What an acidic protein surface asks of an antibody: a step-by-step mutation walk

The antibody here covers a strongly acidic face of its target, immunity protein 50 from Paenibacillus, where a few aromatic and greasy side chains sit among many carboxylates. All structures and binding outcomes below were computed from models, and none has been measured.

Target sequence: MKITTFIEEFDLHDSLLENISINGEKLVLDIDLCNWRQKNYSPEEDEMKVIKVTFENVQNYHLDSTNDTVDSDSILEISCTDVDSSSTSKDIKIVFEGEGDIKIMTFRSDNVTVE

Starting antibody, heavy and light variable domains: VH: EVQLQESGPSLVKPSQTLSLTCSVTGDRISDYPLSWIRKFPGNKLEYMGYIGYFGNTVYHPSLKSRISITRDTSKNQHYLQLSSVTTEDTATYYCANLHRNYWGEGTLVTVSA VL: DIVLTQSPATLSVTPGDSVSLSCRASQSVDNLLHWYQQKSHESPRLLIKYANRARSGIPSRFSGSGSGTDFTLSINSVETEDFGMYFCQQKEKNPRTFGGGTKLEIK

In silico complex, binder last:
Amino acid sequence: MKITTFIEEFDLHDSLLENISINGEKLVLDIDLCNWRQKNYSPEEDEMKVIKVTFENVQNYHLDSTNDTVDSDSILEISCTDVDSSSTSKDIKIVFEGEGDIKIMTFRSDNVTVE
Amino acid sequence: EVQLQESGPSLVKPSQTLSLTCSVTGDRISDYPLSWIRKFPGNKLEYMGYIGYFGNTVYHPSLKSRISITRDTSKNQHYLQLSSVTTEDTATYYCANLHRNYWGEGTLVTVSA
Amino acid sequence: DIVLTQSPATLSVTPGDSVSLSCRASQSVDNLLHWYQQKSHESPRLLIKYANRARSGIPSRFSGSGSGTDFTLSINSVETEDFGMYFCQQKEKNPRTFGGGTKLEIK
């Protein structure tokens, strides 16, 4: 799906970032999603849902932290900005918190899948 | 920092209702789901149930005829009620947010005549 | 509900020994299994998440393995601080359930 569609359809606030994995030009995030925050949630569903989010064609990956390890870090926000007026790629920022420290991940990508 | 603290009577008579309060302090994290867990004298843990963000409850099948988990979001408090107790309900009772791994200190409740 | 069966019920060991604790689920829980340690008069301590992911700050002598129905917690070179109860917990299906526990005690 498009990056903007993903950000619009999924509310990642307070979801738990359980793993970060980079394999070539793919960035894979294992997330325990706060399902109860999603727009189609019903109380009959589980309130948390484990998902795998794969960003494709990743460039310029940077994590503003001394290590890449996460331990149920809370996602605070995800946002994106246009690369230029005609590009399908977005510059993506994910802000999350672990043990009181704020961490900022930035990268460029044009496509994302959710499993 | 979020803190969880259980409170209530330490002694309850058989056939009565056990009533415990979990007080949540800190930021708005008190609005998140909260679970109740108990530890028996033989060191066995039992997940009793939880109340979700929207007030929906899920209970362990063995307890569902006797258990009620409720909350008052305006007081940042969650409540456990267990009816028709017997001496087998003697345990240390914990409230916890298992997604965030926050646990209360636990409170011992003894059921005795 | 999903029944978790832990074995052995008790392990008596000398510090420096290496041990393995078993947790078997009545149905598949994929990797949605956690391991807790509980020492006397303390709240449970989360050690291992998702079968094999140690929490930050957990000593490297603790490791987890398995998936589906059969899971193992391994402690390489037990230290005196490791004695206590160990529980597995599944989060595949609500309500969550705990195993019956394994007591790790000094020989």

Residues are numbered sequentially along each chain as shown, so they can differ from standard antibody numbering. The covered surface includes D14, L16, E18, D32, M48 and V50 on strands, W36 on a helix, and Y41, D46, E47 and D71 in loops. In the starting model, the heavy chain sat over W36, Y41, E47 and M48, with R100 reaching D14. The light chain lay along E18, N19, D32 and D71. Each step below was made on the parent, meaning the best design so far.

Step 1 combined heavy-chain Y53L/R100T with light-chain K49R. Heavy-chain Y53, in CDR-H2, lay against W36 and made a backbone H-bond to E47. Heavy-chain R100, in CDR-H3, formed a salt bridge with D14 and an H-bond to S74. Light-chain K49, a framework residue beside CDR-L2, paired with E18 and D71. Predicted binding was greatly reduced, so the parent stayed. The model could not place the triple mutant reliably, leaving no new contacts to read. Losing the charge of R100 is a plausible contributor, but the three changes cannot be separated.

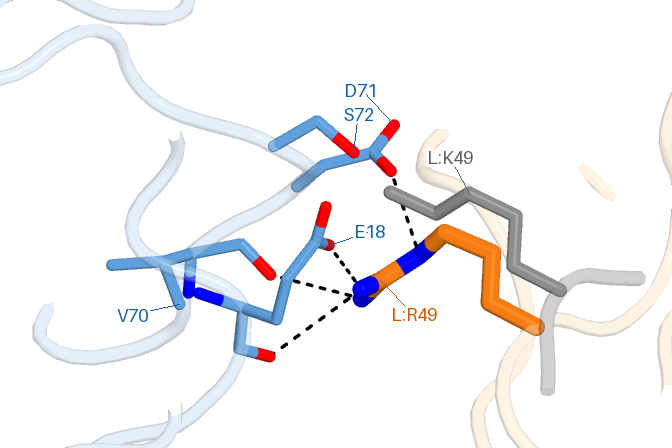
Light-chain K49R near target residues E18, V70, D71 and S72, with the old side chain in gray, the new one in orange and the target in blue. The close-ups each come from a single predicted structure, whose polar contacts are dashed; a bond that most other predictions lack is treated as absent in the text.

Step 2 paired heavy-chain R100N with light-chain R55D. R100 was again the partner of D14 and S74, while light-chain R55, in CDR-L2, formed a salt bridge with D71. The double mutant was much less likely to bind, by the model, and was dropped. Its position on the target was too uncertain to interpret. Both changes removed a positive charge from an acidic surface, and R55D added a negative one, which probably set up repulsion with D71. How much each contributed is unknown.

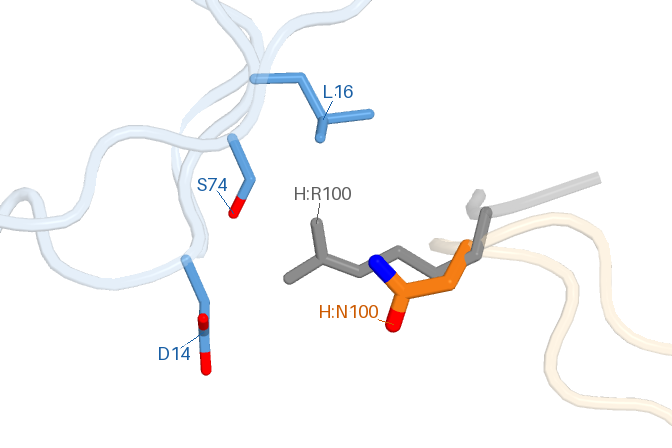
Heavy-chain R100N near target residues D14, L16 and S74.

Step 3 was a single mutation, heavy-chain Y53V, at the CDR-H2 residue that lay against W36 and held E47 through its backbone. It was predicted to be harmful, though less drastically than the two combinations before it, and the parent was kept. Valine still touched W36 and E47 and kept the backbone H-bond. Elsewhere, R100 lost its H-bond to the backbone of D14. The smaller side chain probably covered less of W36, but the contacts at position 53 alone do not fully explain the drop.

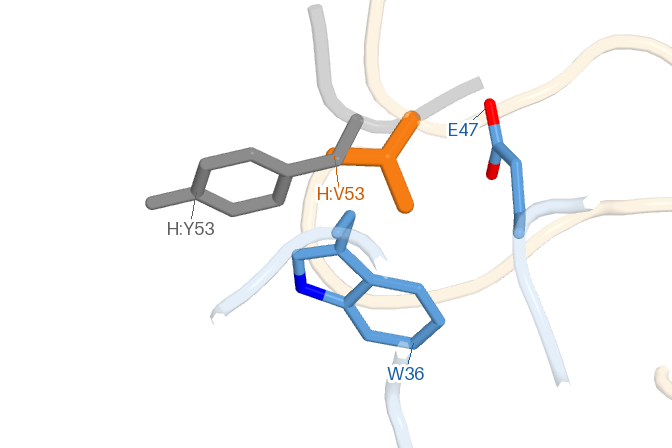
Heavy-chain Y53V near target residues W36 and E47.

Step 4 tested heavy-chain N56P, also in CDR-H2. N56 rested on P43 and made an H-bond to E47. Predicted binding was essentially unchanged, and the parent was retained. Proline left only marginal contact with P43 and E47. Since the H-bond disappeared at no visible cost, it was probably not contributing much in this model.

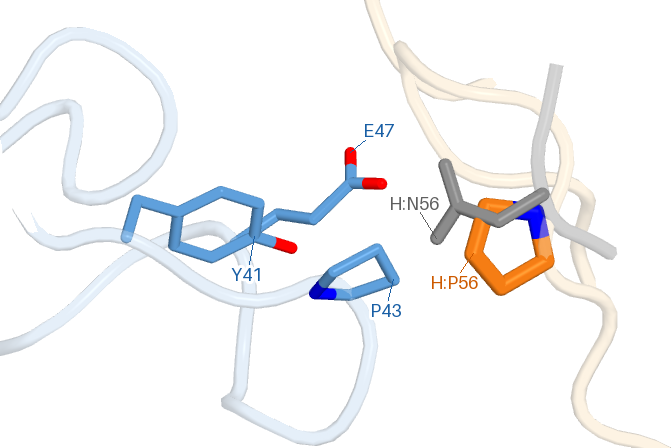
Heavy-chain N56P near target residues Y41, P43 and E47.

Step 5 was light-chain Y50D, in CDR-L2. Y50 lay against E18 and made an H-bond to it. The model forecast a large loss of binding, and the mutation was not carried forward. No dependable placement came out, so the new contacts are unknown. The likely problem is charge: aspartate puts a second carboxylate where tyrosine had been a neutral partner for E18.

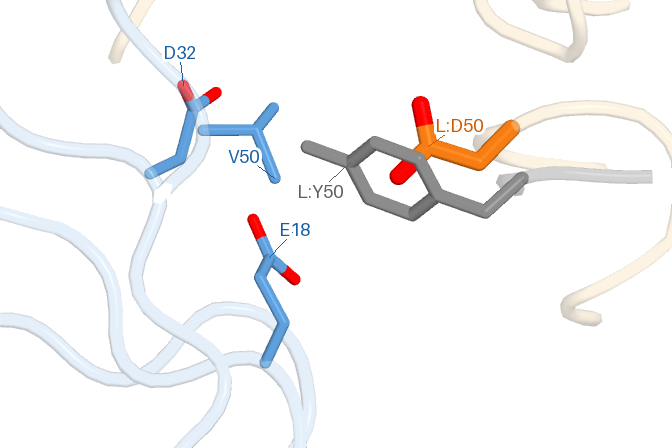
Light-chain Y50D near target residues E18, D32 and V50.

Step 6 joined light-chain L32F and Y50V. L32, in CDR-L1, made only slight contact with V50, while Y50 had the same contact and H-bond with E18. The pair was predicted to be strongly harmful, and the parent stood. Again the model gave no trustworthy arrangement. Valine has no polar group in its side chain to replace tyrosine's H-bond to E18, which may account for part of the loss, but L32F was never tested separately.

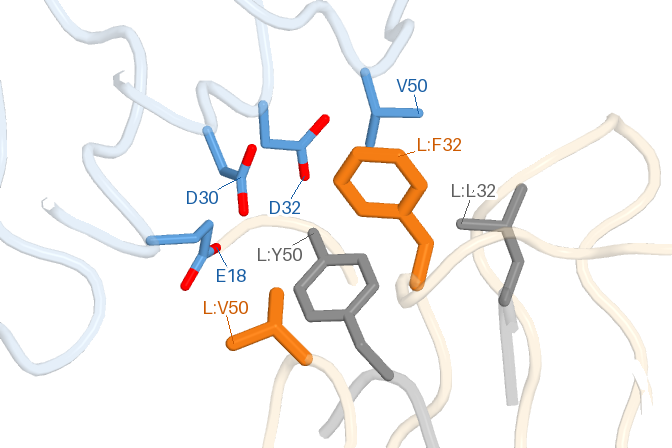
Light-chain L32F/Y50V near target residues E18, D30, D32 and V50.

Step 7 combined heavy-chain Y53L with light-chain Y50Q. The first position covered W36 and held E47 through its backbone; the second touched and H-bonded E18. Predicted binding fell sharply, so neither mutation was kept. The model did not settle on a usable position. Glutamine is polar but lacks an aromatic ring, so polarity alone may not replace Y50. With Y53L present as well, that remains a tentative reading.

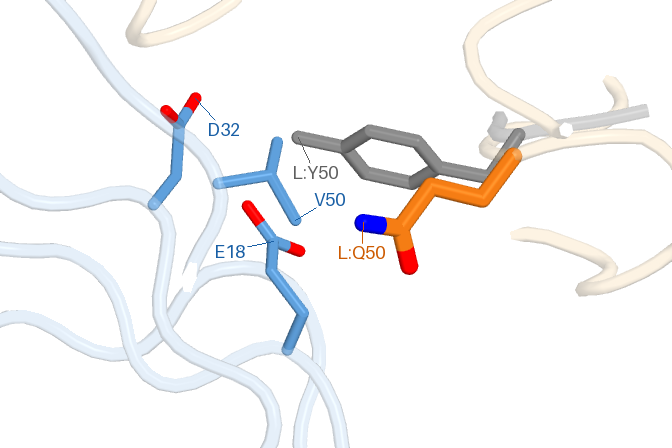
Light-chain Y50Q near target residues E18, D32 and V50.

Step 8 was light-chain R53S, in CDR-L2. R53 lay against N19 and formed a salt bridge with D30. The mutant was less likely to bind, by the model, and the parent was unchanged. Serine had no stable contact with the target. It is short and uncharged, so it probably could neither reach N19 nor replace the attraction to D30.

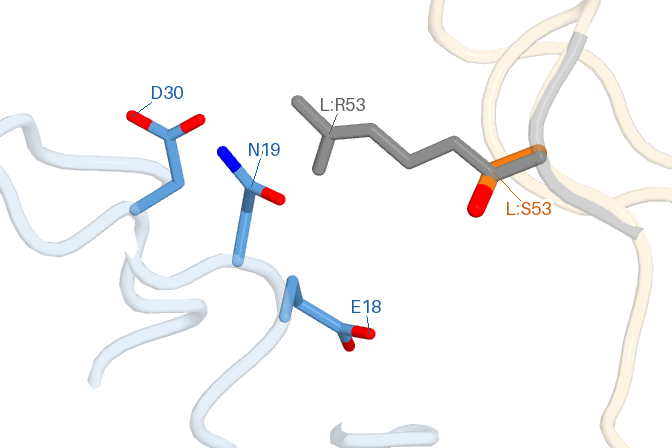
Light-chain R53S near target residues E18, N19 and D30.

Step 9 brought together heavy-chain F54L and light-chain R53L. Heavy-chain F54, in CDR-H2, sat against W36 and Y41, while light-chain R53 contacted N19 and D30. Predicted binding was improved, and both leucines were carried forward. Heavy-chain L54 stayed on W36 and gained a backbone H-bond to E47, and neighboring Y53 also came into contact with E47. Light-chain L53 kept N19 but gave up the salt bridge with D30. Leucine probably retained enough greasy surface at both sites, though the gain cannot be assigned to either one.

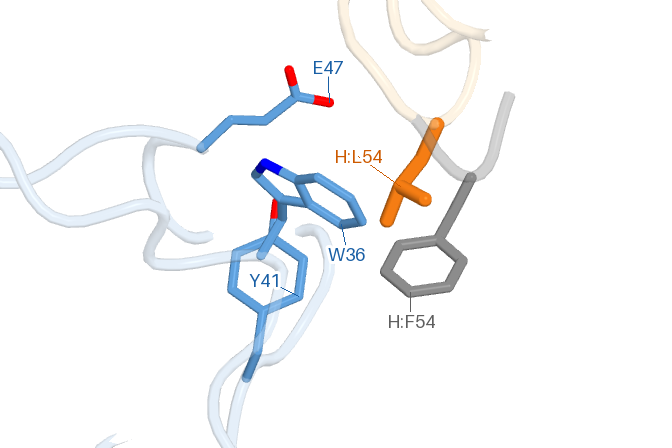
Heavy-chain F54L near target residues W36, Y41 and E47.

Step 10 tried light-chain K49R alone, on the parent with both leucines. K49 formed salt bridges with E18 and D71 and an H-bond to S72. This was predicted to be helpful, and R49 joined the parent. Arginine kept both salt bridges, lay against D71, and its side chain made H-bonds to the backbone of E18 and V70, while the one to S72 was lost. Arginine's larger charged group, able to form more H-bonds than lysine's, likely suited this acidic pocket. The same change had been part of the failed triple mutant in step 1, so it was probably not the main fault there.

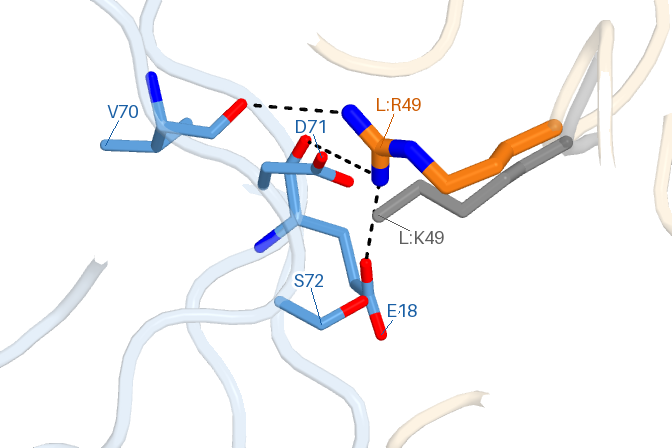
Light-chain K49R near target residues E18, V70, D71 and S72.

Step 11 combined heavy-chain L54H and R100P. L54 covered W36 and made a backbone H-bond to E47; R100 now held an H-bond to S74. The result was a large predicted loss, and the parent stayed as it was. H54 touched Y41 instead of W36, and P100 had no steady contact. N56 regained its H-bond to E47, but Y53 and H99 both came away from M48, and light-chain Y50 lost its H-bond to E18. Histidine is more polar than leucine and probably a poorer cover for W36, but R100P may have mattered as much.

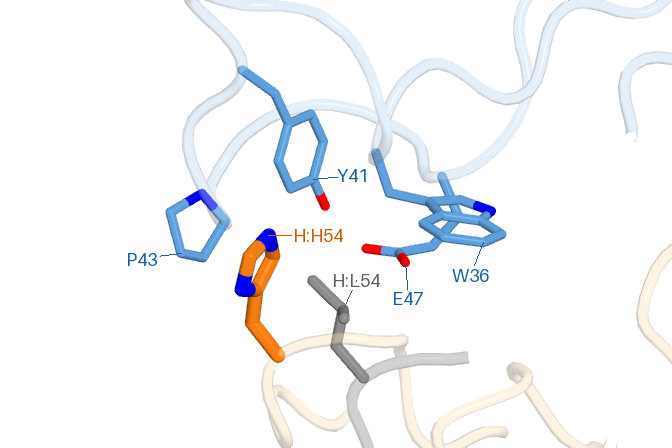
Heavy-chain L54H near target residues W36, Y41, P43 and E47.

Step 12 paired heavy-chain Y53H with light-chain Y50S. Y53 now lay against W36, E47 and M48 and kept its backbone H-bond to E47, while Y50 still touched and H-bonded E18. Binding was predicted to be far weaker, and both mutations were discarded. H53 held on to W36 and the backbone H-bond but lost E47 and M48 as packing partners. S50 made no lasting contact, and heavy-chain L54 slid from W36 to Y41. Serine is probably too small to replace tyrosine at E18, though the pair leaves the blame shared.

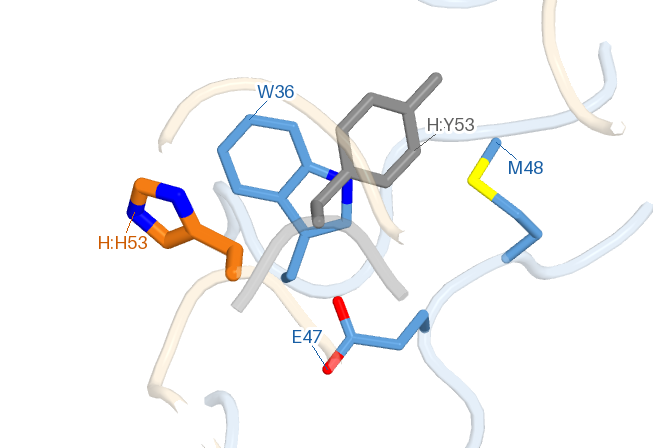
Heavy-chain Y53H near target residues W36, E47 and M48.

Step 13 made two light-chain changes, R49K and L53I. R49 held E18, V70 and D71, and L53 rested on N19. The outcome was a large drop in predicted binding, so R49 and L53 both remained. K49 went back to salt bridges with E18 and D71 plus an H-bond to S72, losing the backbone H-bonds of arginine. I53 had no stable contact, and the L32 contact with V50 and the R55 packing against D71 also went. Undoing the arginine gain probably hurt, but the share due to isoleucine is unclear.

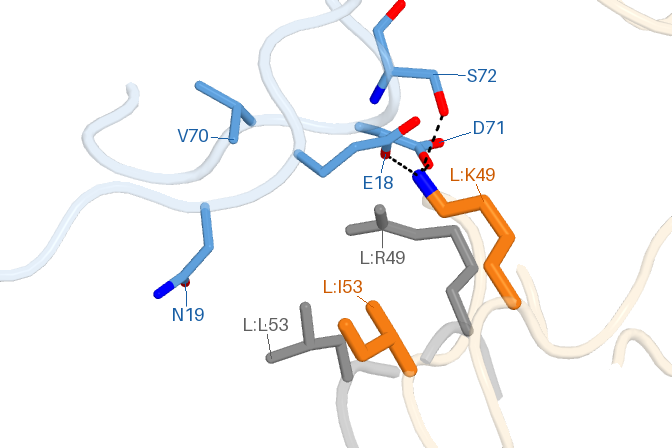
Light-chain R49K/L53I near target residues E18, N19, V70, D71 and S72.

Step 14 combined heavy-chain G52Y with light-chain Y50F and N94Y. G52, in CDR-H2, only grazed E47; Y50 touched and H-bonded E18; N94, in CDR-L3, made an H-bond to D46. The triple mutant was much less likely to bind, by the model, and the parent was kept. The whole antibody shifted on the target. Y52 met Y41, F50 lay against E18, D32 and V50 without the H-bond, and Y94 made only faint contact near D46. Phenylalanine keeps the ring but not the hydroxyl, which may be part of the cost, yet the shift could equally come from the other two changes.

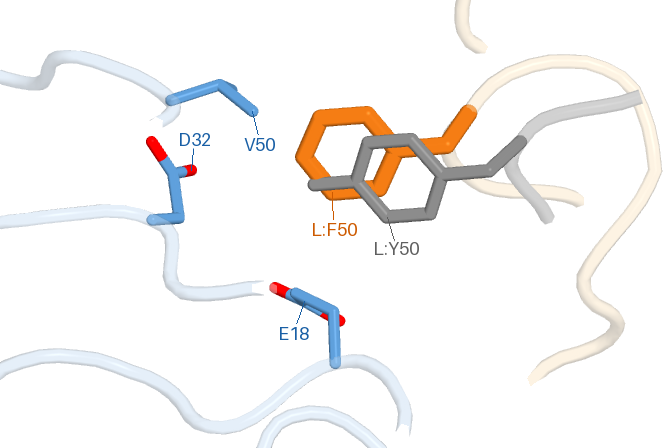
Light-chain Y50F near target residues E18, D32 and V50.

Step 15 returned to heavy-chain Y53V, now in the parent carrying heavy-chain L54 and light-chain R49 and L53. Y53 lay against W36, E47 and M48, with its backbone H-bond to E47. This time predicted binding was improved, and V53 was carried forward. Valine kept W36 and the backbone H-bond. Nearby, R28 gained a salt bridge with D14 and Y32 an H-bond to its backbone, while D31 came close to D14 with the same charge and R100 lost its H-bond to S74. The new attraction between R28 and D14 may explain the gain. Why the same mutation failed in step 3 is not clear from the contacts, beyond the changed surroundings.

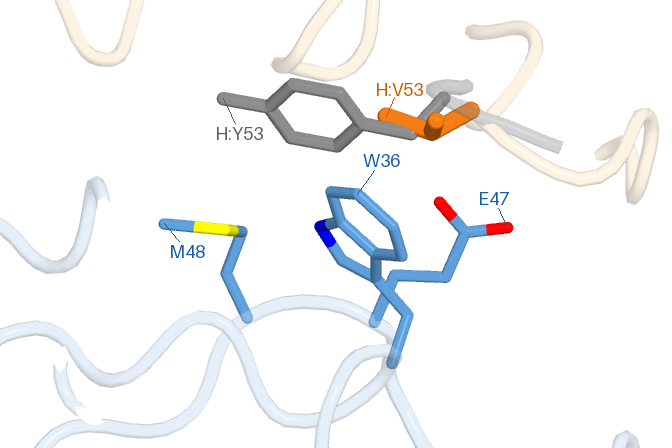
Heavy-chain Y53V near target residues W36, E47 and M48.

Step 16 joined heavy-chain V53T and H99L. V53 covered W36, and H99, in CDR-H3, made an H-bond to D32 and lay against M48. The pair was predicted to be severely harmful, and the parent held. No reliable placement was available. Leucine cannot make the H-bond to D32 through its side chain, a likely loss, but threonine at 53 may also have contributed.

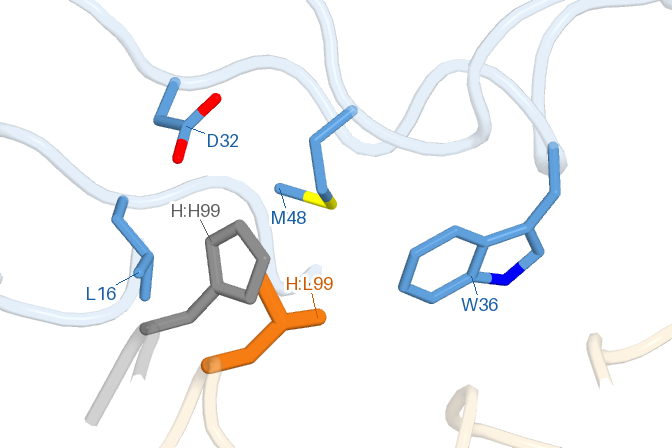
Heavy-chain H99L near target residues L16, D32, W36 and M48.

Step 17 changed three heavy-chain residues, S30F/D31N/N56P. S30, in CDR-H1, had no steady contact; D31, beside it, sat near D14 with like charge; N56 made only loose contact with Y41, P43 and E47. Predicted binding was improved, and all three were carried forward. N31 made an H-bond to D14, touched D14 and W36, and added a backbone H-bond to W36. F30 still had no steady contact, and P56 only skimmed E47. Removing the repulsion between D31 and D14 is the likeliest reason, though the three were not tested apart.

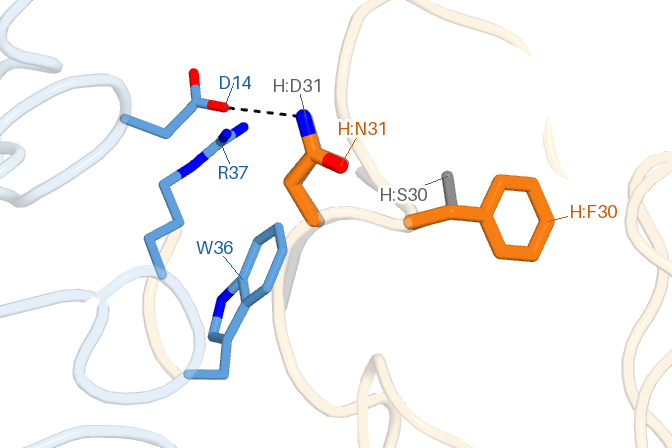
Heavy-chain S30F/D31N near target residues D14, W36 and R37.

Step 18 was heavy-chain G52D, at the CDR-H2 glycine that only grazed E47. The model predicted a large loss, and glycine stayed. D52 pressed against E47 with the same negative charge. The backbone H-bond from N31 to W36 and the light-chain N94 H-bond to D46 both disappeared. Repulsion between D52 and E47 is the probable cause.

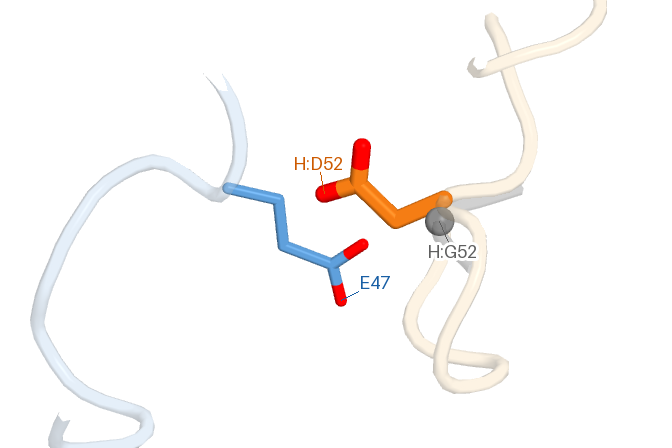
Heavy-chain G52D near target residue E47.

The best design was therefore the parent from step 17, with heavy-chain S30F/D31N/Y53V/F54L/N56P and light-chain K49R/R53L. Its predicted binding was far better than that of the starting antibody.

Final design, heavy and light variable domains: VH: EVQLQESGPSLVKPSQTLSLTCSVTGDRIFNYPLSWIRKFPGNKLEYMGYIGVLGPTVYHPSLKSRISITRDTSKNQHYLQLSSVTTEDTATYYCANLHRNYWGEGTLVTVSA VL: DIVLTQSPATLSVTPGDSVSLSCRASQSVDNLLHWYQQKSHESPRLLIRYANLARSGIPSRFSGSGSGTDFTLSINSVETEDFGMYFCQQKEKNPRTFGGGTKLEIK

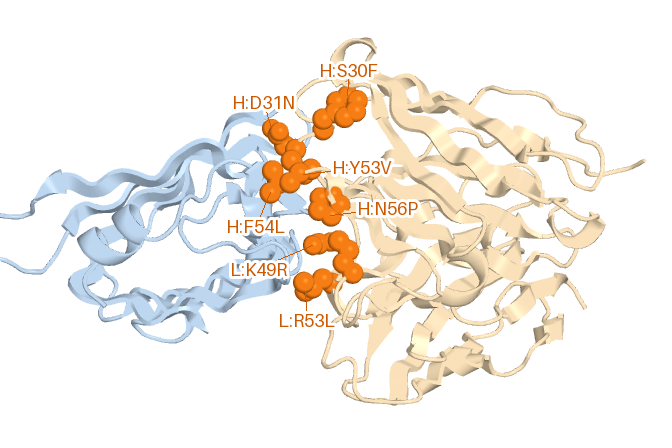
The whole final complex, with the target in pale blue, the antibody in pale orange and the side chains that differ from the start as orange spheres.

Above all, the predictions favor positive or neutral polar groups facing the carboxylates. Light-chain 49 favored arginine over lysine, next to E18 and D71. Light-chain R55 paired with D71 and K91 with D32 in the final model; K91 was never varied, and R55 only in a failed pair. Heavy-chain R28 met D14 and E97, and N31 seemed to suit D14 better than aspartate did. New acids are best avoided here: Y50D on the light chain and G52D on the heavy chain each failed badly alone.

Light-chain Y50 looked the least replaceable. Aspartate, valine, glutamine, serine and phenylalanine all came with large predicted losses, although only aspartate was tested alone. An aromatic ring that also carries a hydroxyl seems the safest choice beside E18.

Around W36, the heavy chain favored compact greasy side chains, with L54 and V53 in the best design. Valine at 53 helped only after other changes, so its value depends on context. At light-chain 53, leucine resting on N19 did well within a pair, while serine did worse alone. Heavy-chain 56 tolerated proline, and 52 is best left as glycine. Heavy-chain R100 and H99 are sensibly kept, but they were changed only in combinations, so their individual worth remains open.